User: The target is an ABC transporter from Bacteroidota, possibly just one domain of it.

Target sequence: MIRFKKYSKEYNGQLIIKADMALDGPFYWLKGENGSGKSTLFKSIAGLIPFSGQIEVEGIDINKDRIGYRMIVNHAEAEPSFPTFLTGTELVDFYTTTKKADKQHVAKLIAALGIGVFVGNKTGTYSSGMLKKLSLVLGFIGHPKLILLDEPLITLDQASVSNLILLIENAIDSGIAVIITSHQQLVTGKHTSSKLSITDHALIEG

Starting binder, a 78-residue minibinder: MKPSKQQYMILDDMLMLWKMVKEEAKETKDKKKKKELKKELKKLDKLIERVKKYIKELEKKSDADDDDDEDDDDDEWR

This is the structural model for those sequences.
């Protein structure tokens, strides 16, 4: 469950997004035009940017227990950006340790998104599609209660899209909540997303 | 290019892990495990310093690019 309590984000006095609500569902599609505040909302929930009000995930407030919050909220950004000298292997190994991930599960993530052939290379050499695949692997590592997927289909080949759908289905079946932004509503064979939208700067269920 | 929010978060996550391992090393009574935890701290220190240096270099370029402009991306290099 995600709880927003008088949440808002402003830049230079301009309201970008606000919410005062709870989200109890397992699967949401966040719809909105580019620039409507979708990535700002995801960055707020992930703890990447400061905001007004309060956000709780599974009762954990990011400002009261940052370590506990970072353990349960995973985020794959629309445009991933890593320190260019780090290899994908170094990043995967670091987050495997940090998030206390099962090594067999991590190996399955690497295989599903097909990063094994390039993961040993420095991320500075990656194409946008390779960065996206690495970001998605990191998005599923550990024991999250919430996974945020920001435009995860862009630059992805069809085989990787099919495998991502399976990863999402397995996460939901395991009790993990998923919020996704995408141009089209993602269709899975097993689960239907509930719609979220941003209207007049407000997060709306429906 | 400014450092991304994600790059800052990666450094924060590394500092978080370092702090957790350091506290466990203080609390642990088993000498063998304490030695292993101290070895992990040394590895983390090196990684953290490399990421700090990387971020610092990006900040240095960003500061040189724009001291006074609100919508200007001109770089000044000689």
């Amino acid at each position: 469950m995600i709880r927003f309590k008088k949440y808002s984000k402003e830049y230079n006095g301009q309201l970008i997004i606000k919410a005062d609500m709870a989200l109890d569902g397992p699967f949401y599609w966040l719809k909105g035009e580019n620039g409507s505040g979708k990535s700002t909302l995801f960055k707020s929930i992930a703890g990447l940017i400061p905001f007004s009000g309060q956000i709780e995930v599974e009762g954990i407030d990011i400002n009261k227990d940052r370590i506990g919050y970072r353990m349960i909220v995973n985020h794959a950004e629309a445009e991933p950006s890593f320190p260019t000298f780090l290899t994908g292997t170094e990043l995967v190994d670091f987050y495997t340790t940090t998030k206390k991930a099962d090594k067999q599960h991590v190996a399955k993530l690497i295989a599903a998104l097909g990063i094994g052939v390039f993961v040993g290379n420095k991320t500075g050499t990656y194409s946008s599609g390779m960065l996206k695949k690495l970001s998605l692997v990191l998005g599923f590592i550990g024991h999250p209660k919430l996974i945020l997927l920001d435009e995860p289909l862009i630059t992805l080949d069809q085989a990787s899209v099919s495998n991502l759908i399976l990863l999402i289905e397995n996460a939901i079946d395991s009790g993990i909540a998923v919020i996704i932004t995408s141009h089209q509503q993602l269709v899975t064979g097993k689960h239907t997303s509930s719609k979220l939208s941003i209207t007049d700067h407000a997060l709306i269920e429906g | 290019m400014k450092p991304s929010k994600q790059q800052y978060m990666i450094l924060d996550d590394m500092l978080m892990l370092w702090k957790m391992v350091k506290e466990e090393a203080k609390e642990t009574k088993d000498k063998k495990k304490k030695k292993e935890l101290k070895k992990e701290l040394k590895k983390l220190d090196k990684l953290i310093e490399r990421v700090k240096k990387y971020i610092k270099e990006l900040e240095k370029k960003s500061d040189a690019d724009d001291d006074d402009d609100e919508d200007d991306d001109d770089d000044e290099w000689r």

What is the site like?

Reply: It combines a hydrophobic patch (target F82, F85, L91, F94 and Y95) with charged R66, R70 and E90. The binder's first helix makes most contacts, while its second lies against the target's P83 to F85 loop. All structures and outcomes here come from a model, so they are plausible but unverified predictions.

User: The starting binder is our reference. The first trial changes K to L at position 5, in the first helix, and Y to N at position 54, in the second. K5 rests on target L48 and I49; Y54 covers target P83, T84 and F85 and hydrogen-bonds to the T84 backbone. What happens?

Reply: The modelled interaction gets much weaker. L5 touches target K43 instead, and N54 keeps only F85. Losing the ring probably uncovers the loop, though either replacement could contribute.

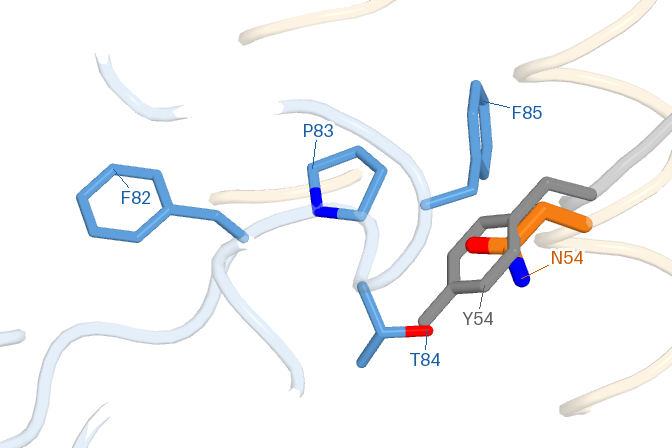
Y to N at position 54 beside target F82 to F85, with the old side chain gray, the new one orange and target residues blue. Here and below, any dashes link polar atoms that lie close in one sampled model; a bond that most other predictions lack is treated as absent in the text.

User: What about I to L at position 10 and L to F at position 17, both in the first helix? I10 contacts target F82 and L91; L17 contacts F94, T97 and T98.

Reply: This is predicted to be neutral. The pose shifts, L10 meets target P83, L91, F94 and Y95, and F17 keeps leucine's partners. The patch seems to accept other hydrophobic shapes.

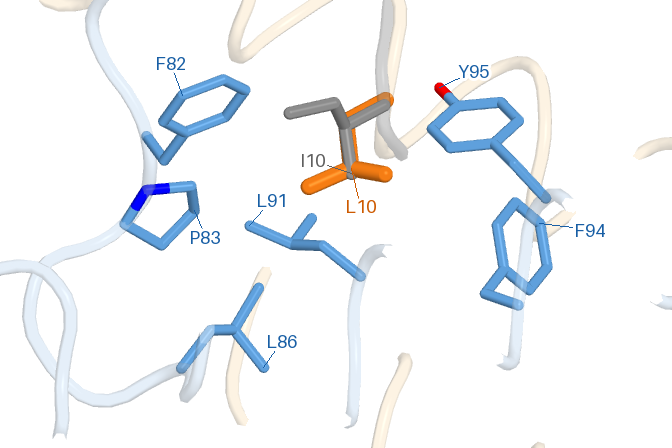
I to L at position 10, with target F82, L91, F94 and Y95.

User: Next come M to L at position 14 and V to I at position 51. M14 lies against target F94, and V51 against F85.

Reply: The pair is computed to be strongly unfavorable. Both keep their partners, but binder R50 loses its salt bridge to target E90. Altered shapes may disturb the fit, although the contacts hardly explain so large an effect.

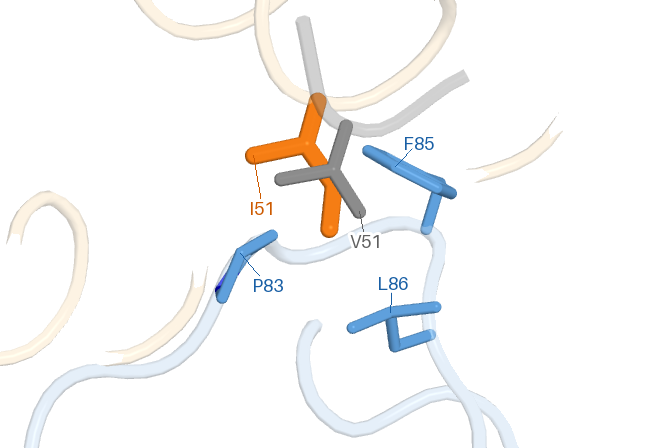
V to I at position 51, with target P83, F85 and L86.

User: And Q to N at position 7 with L to E at position 47? Q7 hydrogen-bonds to target S81 and the F82 backbone and leans on F82 and P83. L47 grazes L86.

Reply: That is predicted to be deleterious. N7 holds only a bond to the target's S81 backbone, while E47 sits near target E90. Shorter reach or repulsion between acids could be responsible.

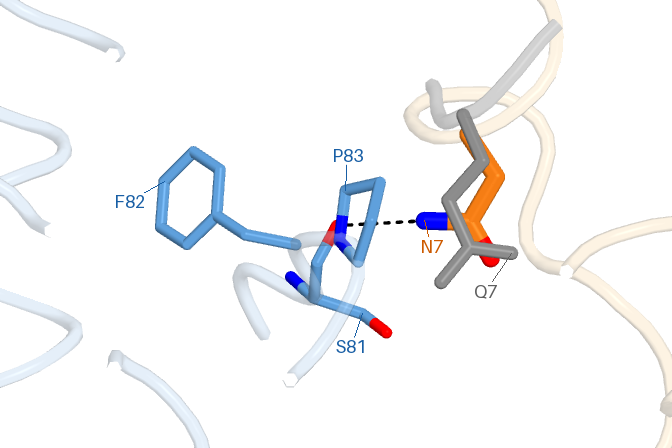
Q to N at position 7, with target S81, F82 and P83.

User: Suppose we change Q to F at position 7, by that same loop, and D to Q at position 13. D13 forms a salt bridge with target R70, contacts F94 and Y95, and hydrogen-bonds to Y95.

Reply: The modelled interaction becomes far weaker, and the pose moves. F7 lies along target S81 to P83 without hydrogen bonds, and uncharged Q13 only brushes its neighbors. Losing polar anchors at both positions is the likely cost.

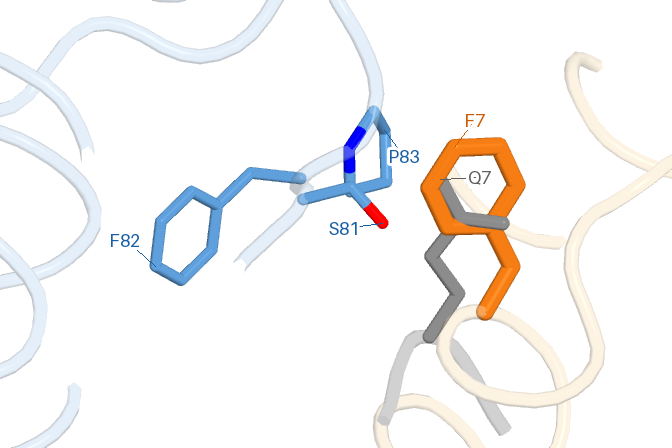
Q to F at position 7, with target S81, F82 and P83.

User: How about M to S at position 1 and M to Q at position 20? M1 has no stable contact, and M20 touches target I67.

Reply: This is computed to be favorable, and both replacements enter the reference. S1 stays free, Q20 still touches I67, and binder M16 gains target R66. Polar side chains may suit these peripheral positions, but neither can be credited alone.

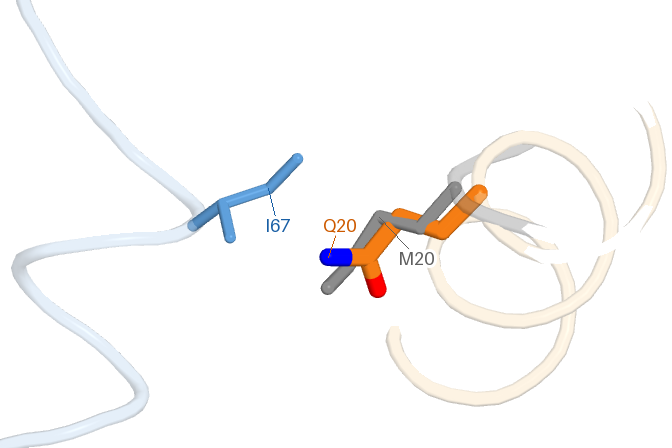
M to Q at position 20, with target I67.

User: Now take P to K at position 3 and K to L at position 5. P3 precedes the first helix without a lasting contact; K5 sits on target L48 and I49.

Reply: The modelled interaction gets weaker. K3 skims target S81, L5 keeps only I49, and the pose shifts, separating binder Q6 from target F82 and breaking Q7's bond to its backbone. Proline's rigidity may help position the helix.

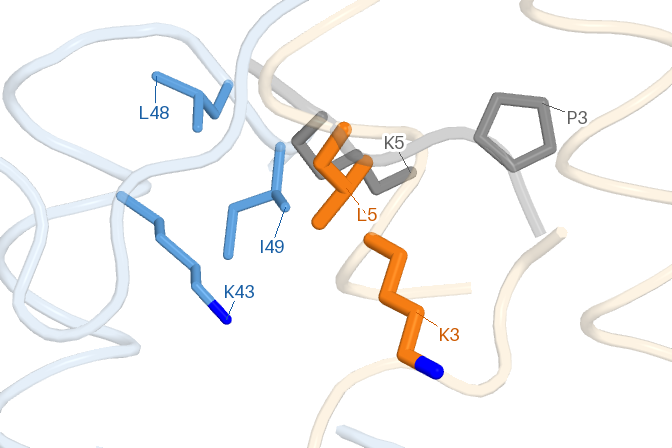
K to L at position 5 and P to K at position 3, with target K43, L48 and I49.

User: What of D to E at position 13, the partner of target R70, F94 and Y95, plus V to I at position 51, against F85?

Reply: The pair is predicted to be highly deleterious. E13 keeps the Y95 hydrogen bond but loses the R70 salt bridge, which binder D12 takes up. I51 still meets F85. Both add a carbon, perhaps where space is tight, and I51 has now appeared in two large predicted losses.

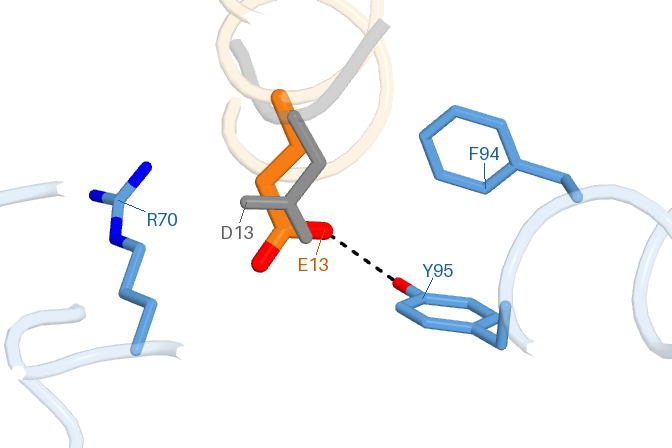
D to E at position 13, with target R70, F94 and Y95.

User: Consider M to H at position 9 and K to R at position 34. M9 nestles against target G47, L48 and R70; K34, in the second helix, has no regular partner.

Reply: This is computed to be unfavorable. H9 gains a hydrogen bond to target R70 but leaves G47, and R34 stays free. Flexible methionine may fill this spot better than a polar ring.

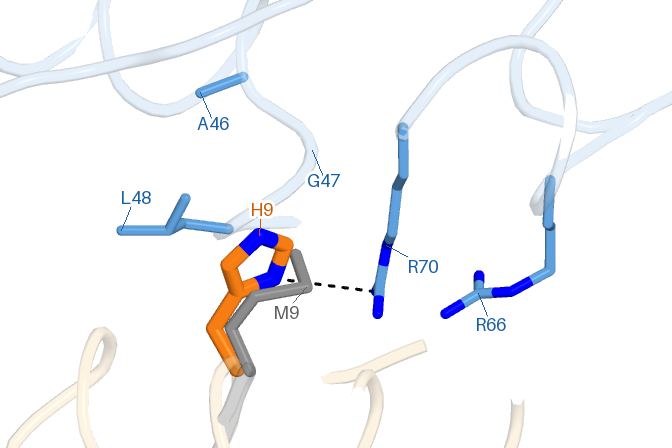
M to H at position 9, with target G47, L48 and R70.

User: And K to Y at position 5, beside target L48 and I49, with Y to F at position 54, which covers P83 to F85 and bonds to T84?

Reply: The modelled interaction is essentially unchanged. Y5 keeps both partners and adds target K43. F54 loses the hydrogen bond but preserves the packing, suggesting the ring matters more than the hydroxyl.

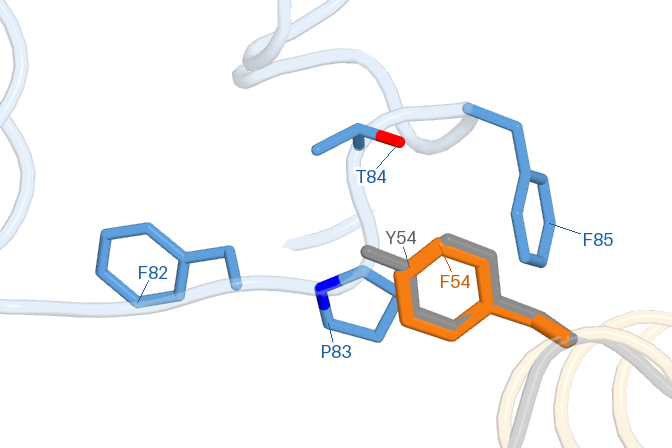
Y to F at position 54, with target F82 to F85.

User: Next are S to Q at position 4 and R to Y at position 50. S4 lightly touches target S81, and R50 rests on F85.

Reply: They are computed to be very unfavorable. Q4 makes no lasting contact, Y50 stays on F85, and a shifted pose pulls binder Q6 and Q7 from their hold on target F82. Removing a positive charge near target E90 might also matter.

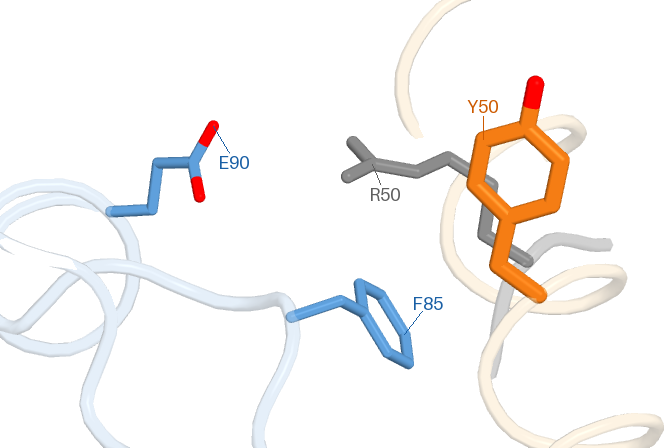
R to Y at position 50, with target F85 and E90.

User: What follows from K to R at position 5 and Q to W at position 6? K5 contacts target L48 and I49; Q6 contacts F82 and bonds to the S81 backbone.

Reply: The modelled interaction weakens. R5 keeps lysine's partners, but W6 turns to target L48, H75 and E77, giving up the S81 bond. That lost grip on the loop is a plausible cause.

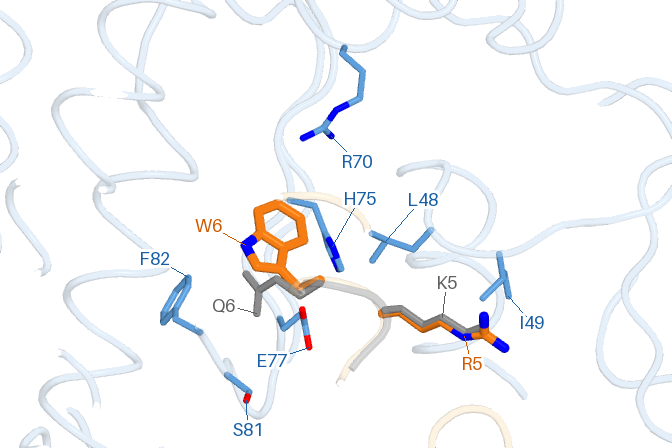
Q to W at position 6 and K to R at position 5, with target L48, I49, H75, E77, S81 and F82.

User: How about L to Q at position 47, at the edge of target L86, with Y to F at position 54, over P83 to F85?

Reply: This is predicted to be neutral. Q47 hydrogen-bonds to target E90, and F54 again keeps the packing without the T84 bond. An amide seems acceptable beside E90, where an acid may be repelled.

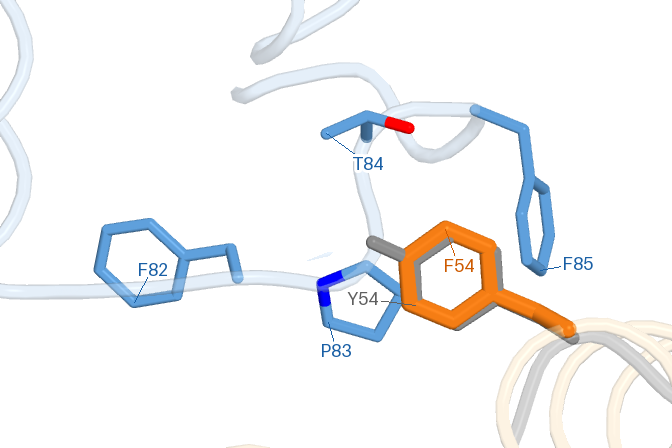
Y to F at position 54, with target F82 to F85.

User: Then there is K to M at position 5, on target L48 and I49, with D to W at position 13, bonded to R70 and Y95.

Reply: The modelled interaction gets much weaker. M5 scarcely reaches its partners. W13 contacts target R70, F94, T98 and K99 but forms neither polar bond, so bulk apparently cannot substitute for a well-placed charge.

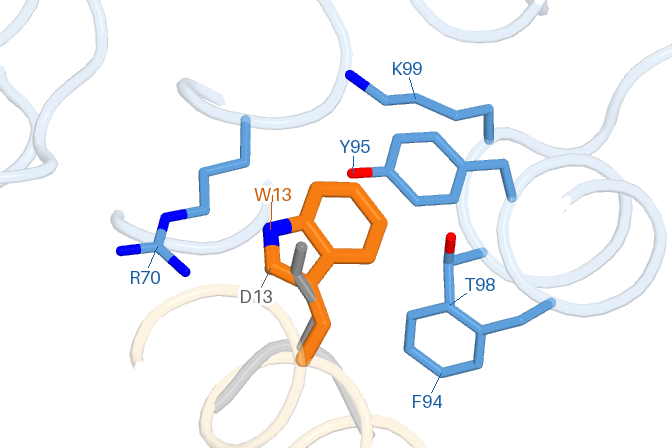
D to W at position 13, with target R70, F94, Y95, T98 and K99.

User: What about L to R at position 17 and E to P at position 76? L17 lies on target F94, T97 and T98; E76, in the acidic tail, has no settled contact.

Reply: This is predicted to be beneficial, and both join the reference. R17 keeps target F94 and T98, P76 brushes G35, binder W77 settles on G35, and binder S4 bonds to target S81. Arginine's long chain can pack while its tip stays solvated, and proline may steady the tail, but their effects cannot be separated.

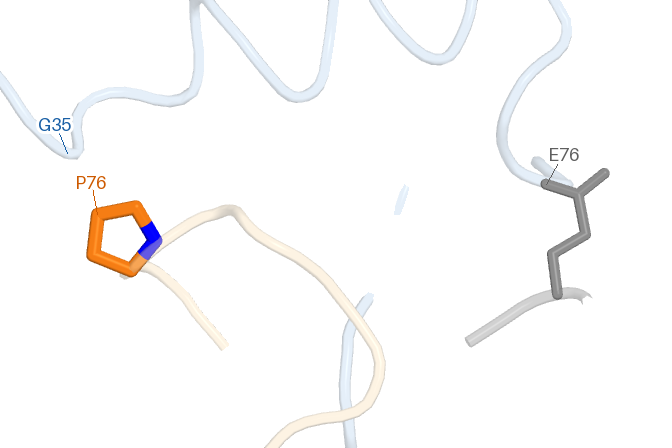
E to P at position 76 near target G35, with the old binder overlaid on the new pose.

User: Suppose we change P to K at position 3 and D to E at position 67, in the tail. Neither holds a steady contact.

Reply: That is computed to be unfavorable. K3 meets target S81 and E67 stays free. The pose shifts, and binder S4, Q6 and Q7 lose contacts with target S81 or F82, again suggesting a structural role for proline.

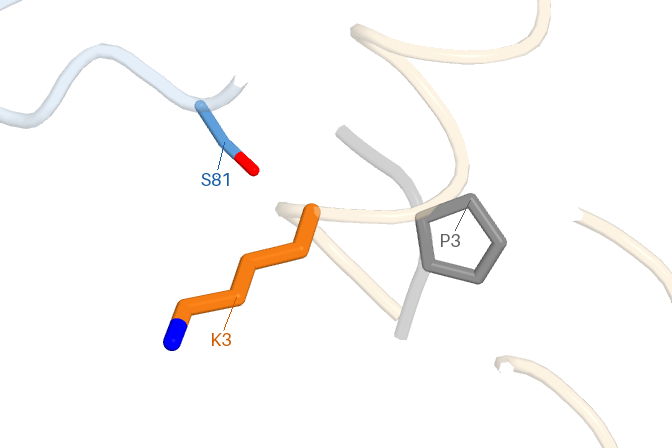
P to K at position 3 near target S81, with the old binder overlaid on the new pose.

User: On this reference, what about P to K at position 3, normally free, with K to L at position 5, against target L48 and I49?

Reply: The modelled interaction again gets weaker. K3 and L5 make only glancing contacts, and the same loop contacts disappear. All three trials with K3 loosen the hold on target F82, which points toward losing proline.

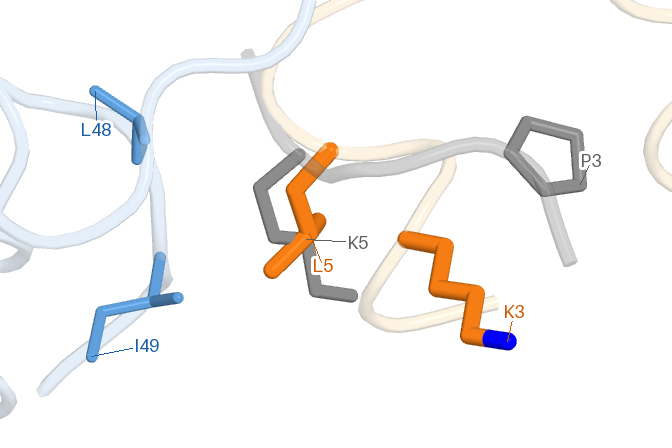
K to L at position 5 and P to K at position 3, with target L48 and I49.

User: And Q to N at position 7, which grips target S81 to P83, with D to E at position 71, a free tail residue?

Reply: This is predicted to be neutral. N7 keeps just its bond to the target's S81 backbone, and E71 stays free. Asparagine thus seems tolerable, casting suspicion on E47 in the earlier pairing, though the reference has since changed.

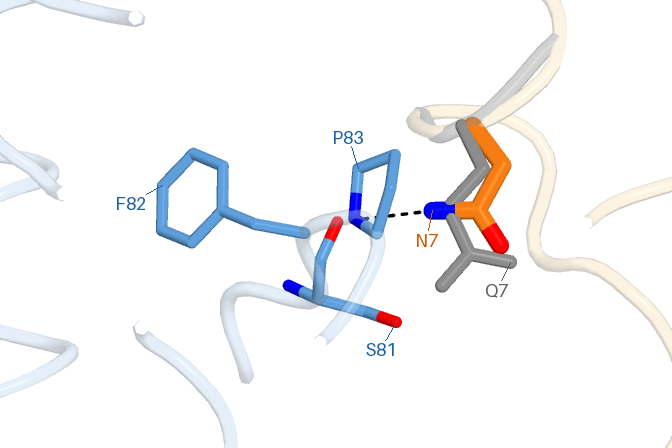
Q to N at position 7, with target S81, F82 and P83.

User: Which design comes out best, and what does this target want?

Reply: The best carries S1, Q20, R17 and P76. It is predicted to improve on the start, with a confidently modelled interface.

Final binder: SKPSKQQYMILDDMLMRWKQVKEEAKETKDKKKKKELKKELKKLDKLIERVKKYIKELEKKSDADDDDDEDDDDDPWR

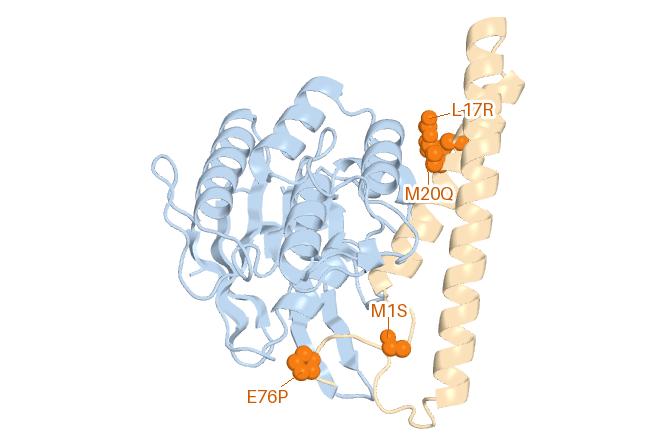
The final complex, with the target pale blue, the binder pale orange and side chains differing from the start as orange spheres.

The predictions favor aspartate at binder position 13 for target R70 and Y95, and hydrophobic M9, I10 and M14 along target L48, F82, L91 and F94. They favor amides at binder positions 6 and 7 for the target's S81 loop, preceded by proline at 3. Around target F85, they favor binder R50, a small V51 and an aromatic ring at 54. Binder positions 17 and 20 accept long polar side chains.

Since replacements came in pairs, the cautions are inferences: avoid replacing binder D13 or P3, enlarging V51, shrinking the ring at 54, putting bulky rings at 6 or 7, or placing an acid beside target E90.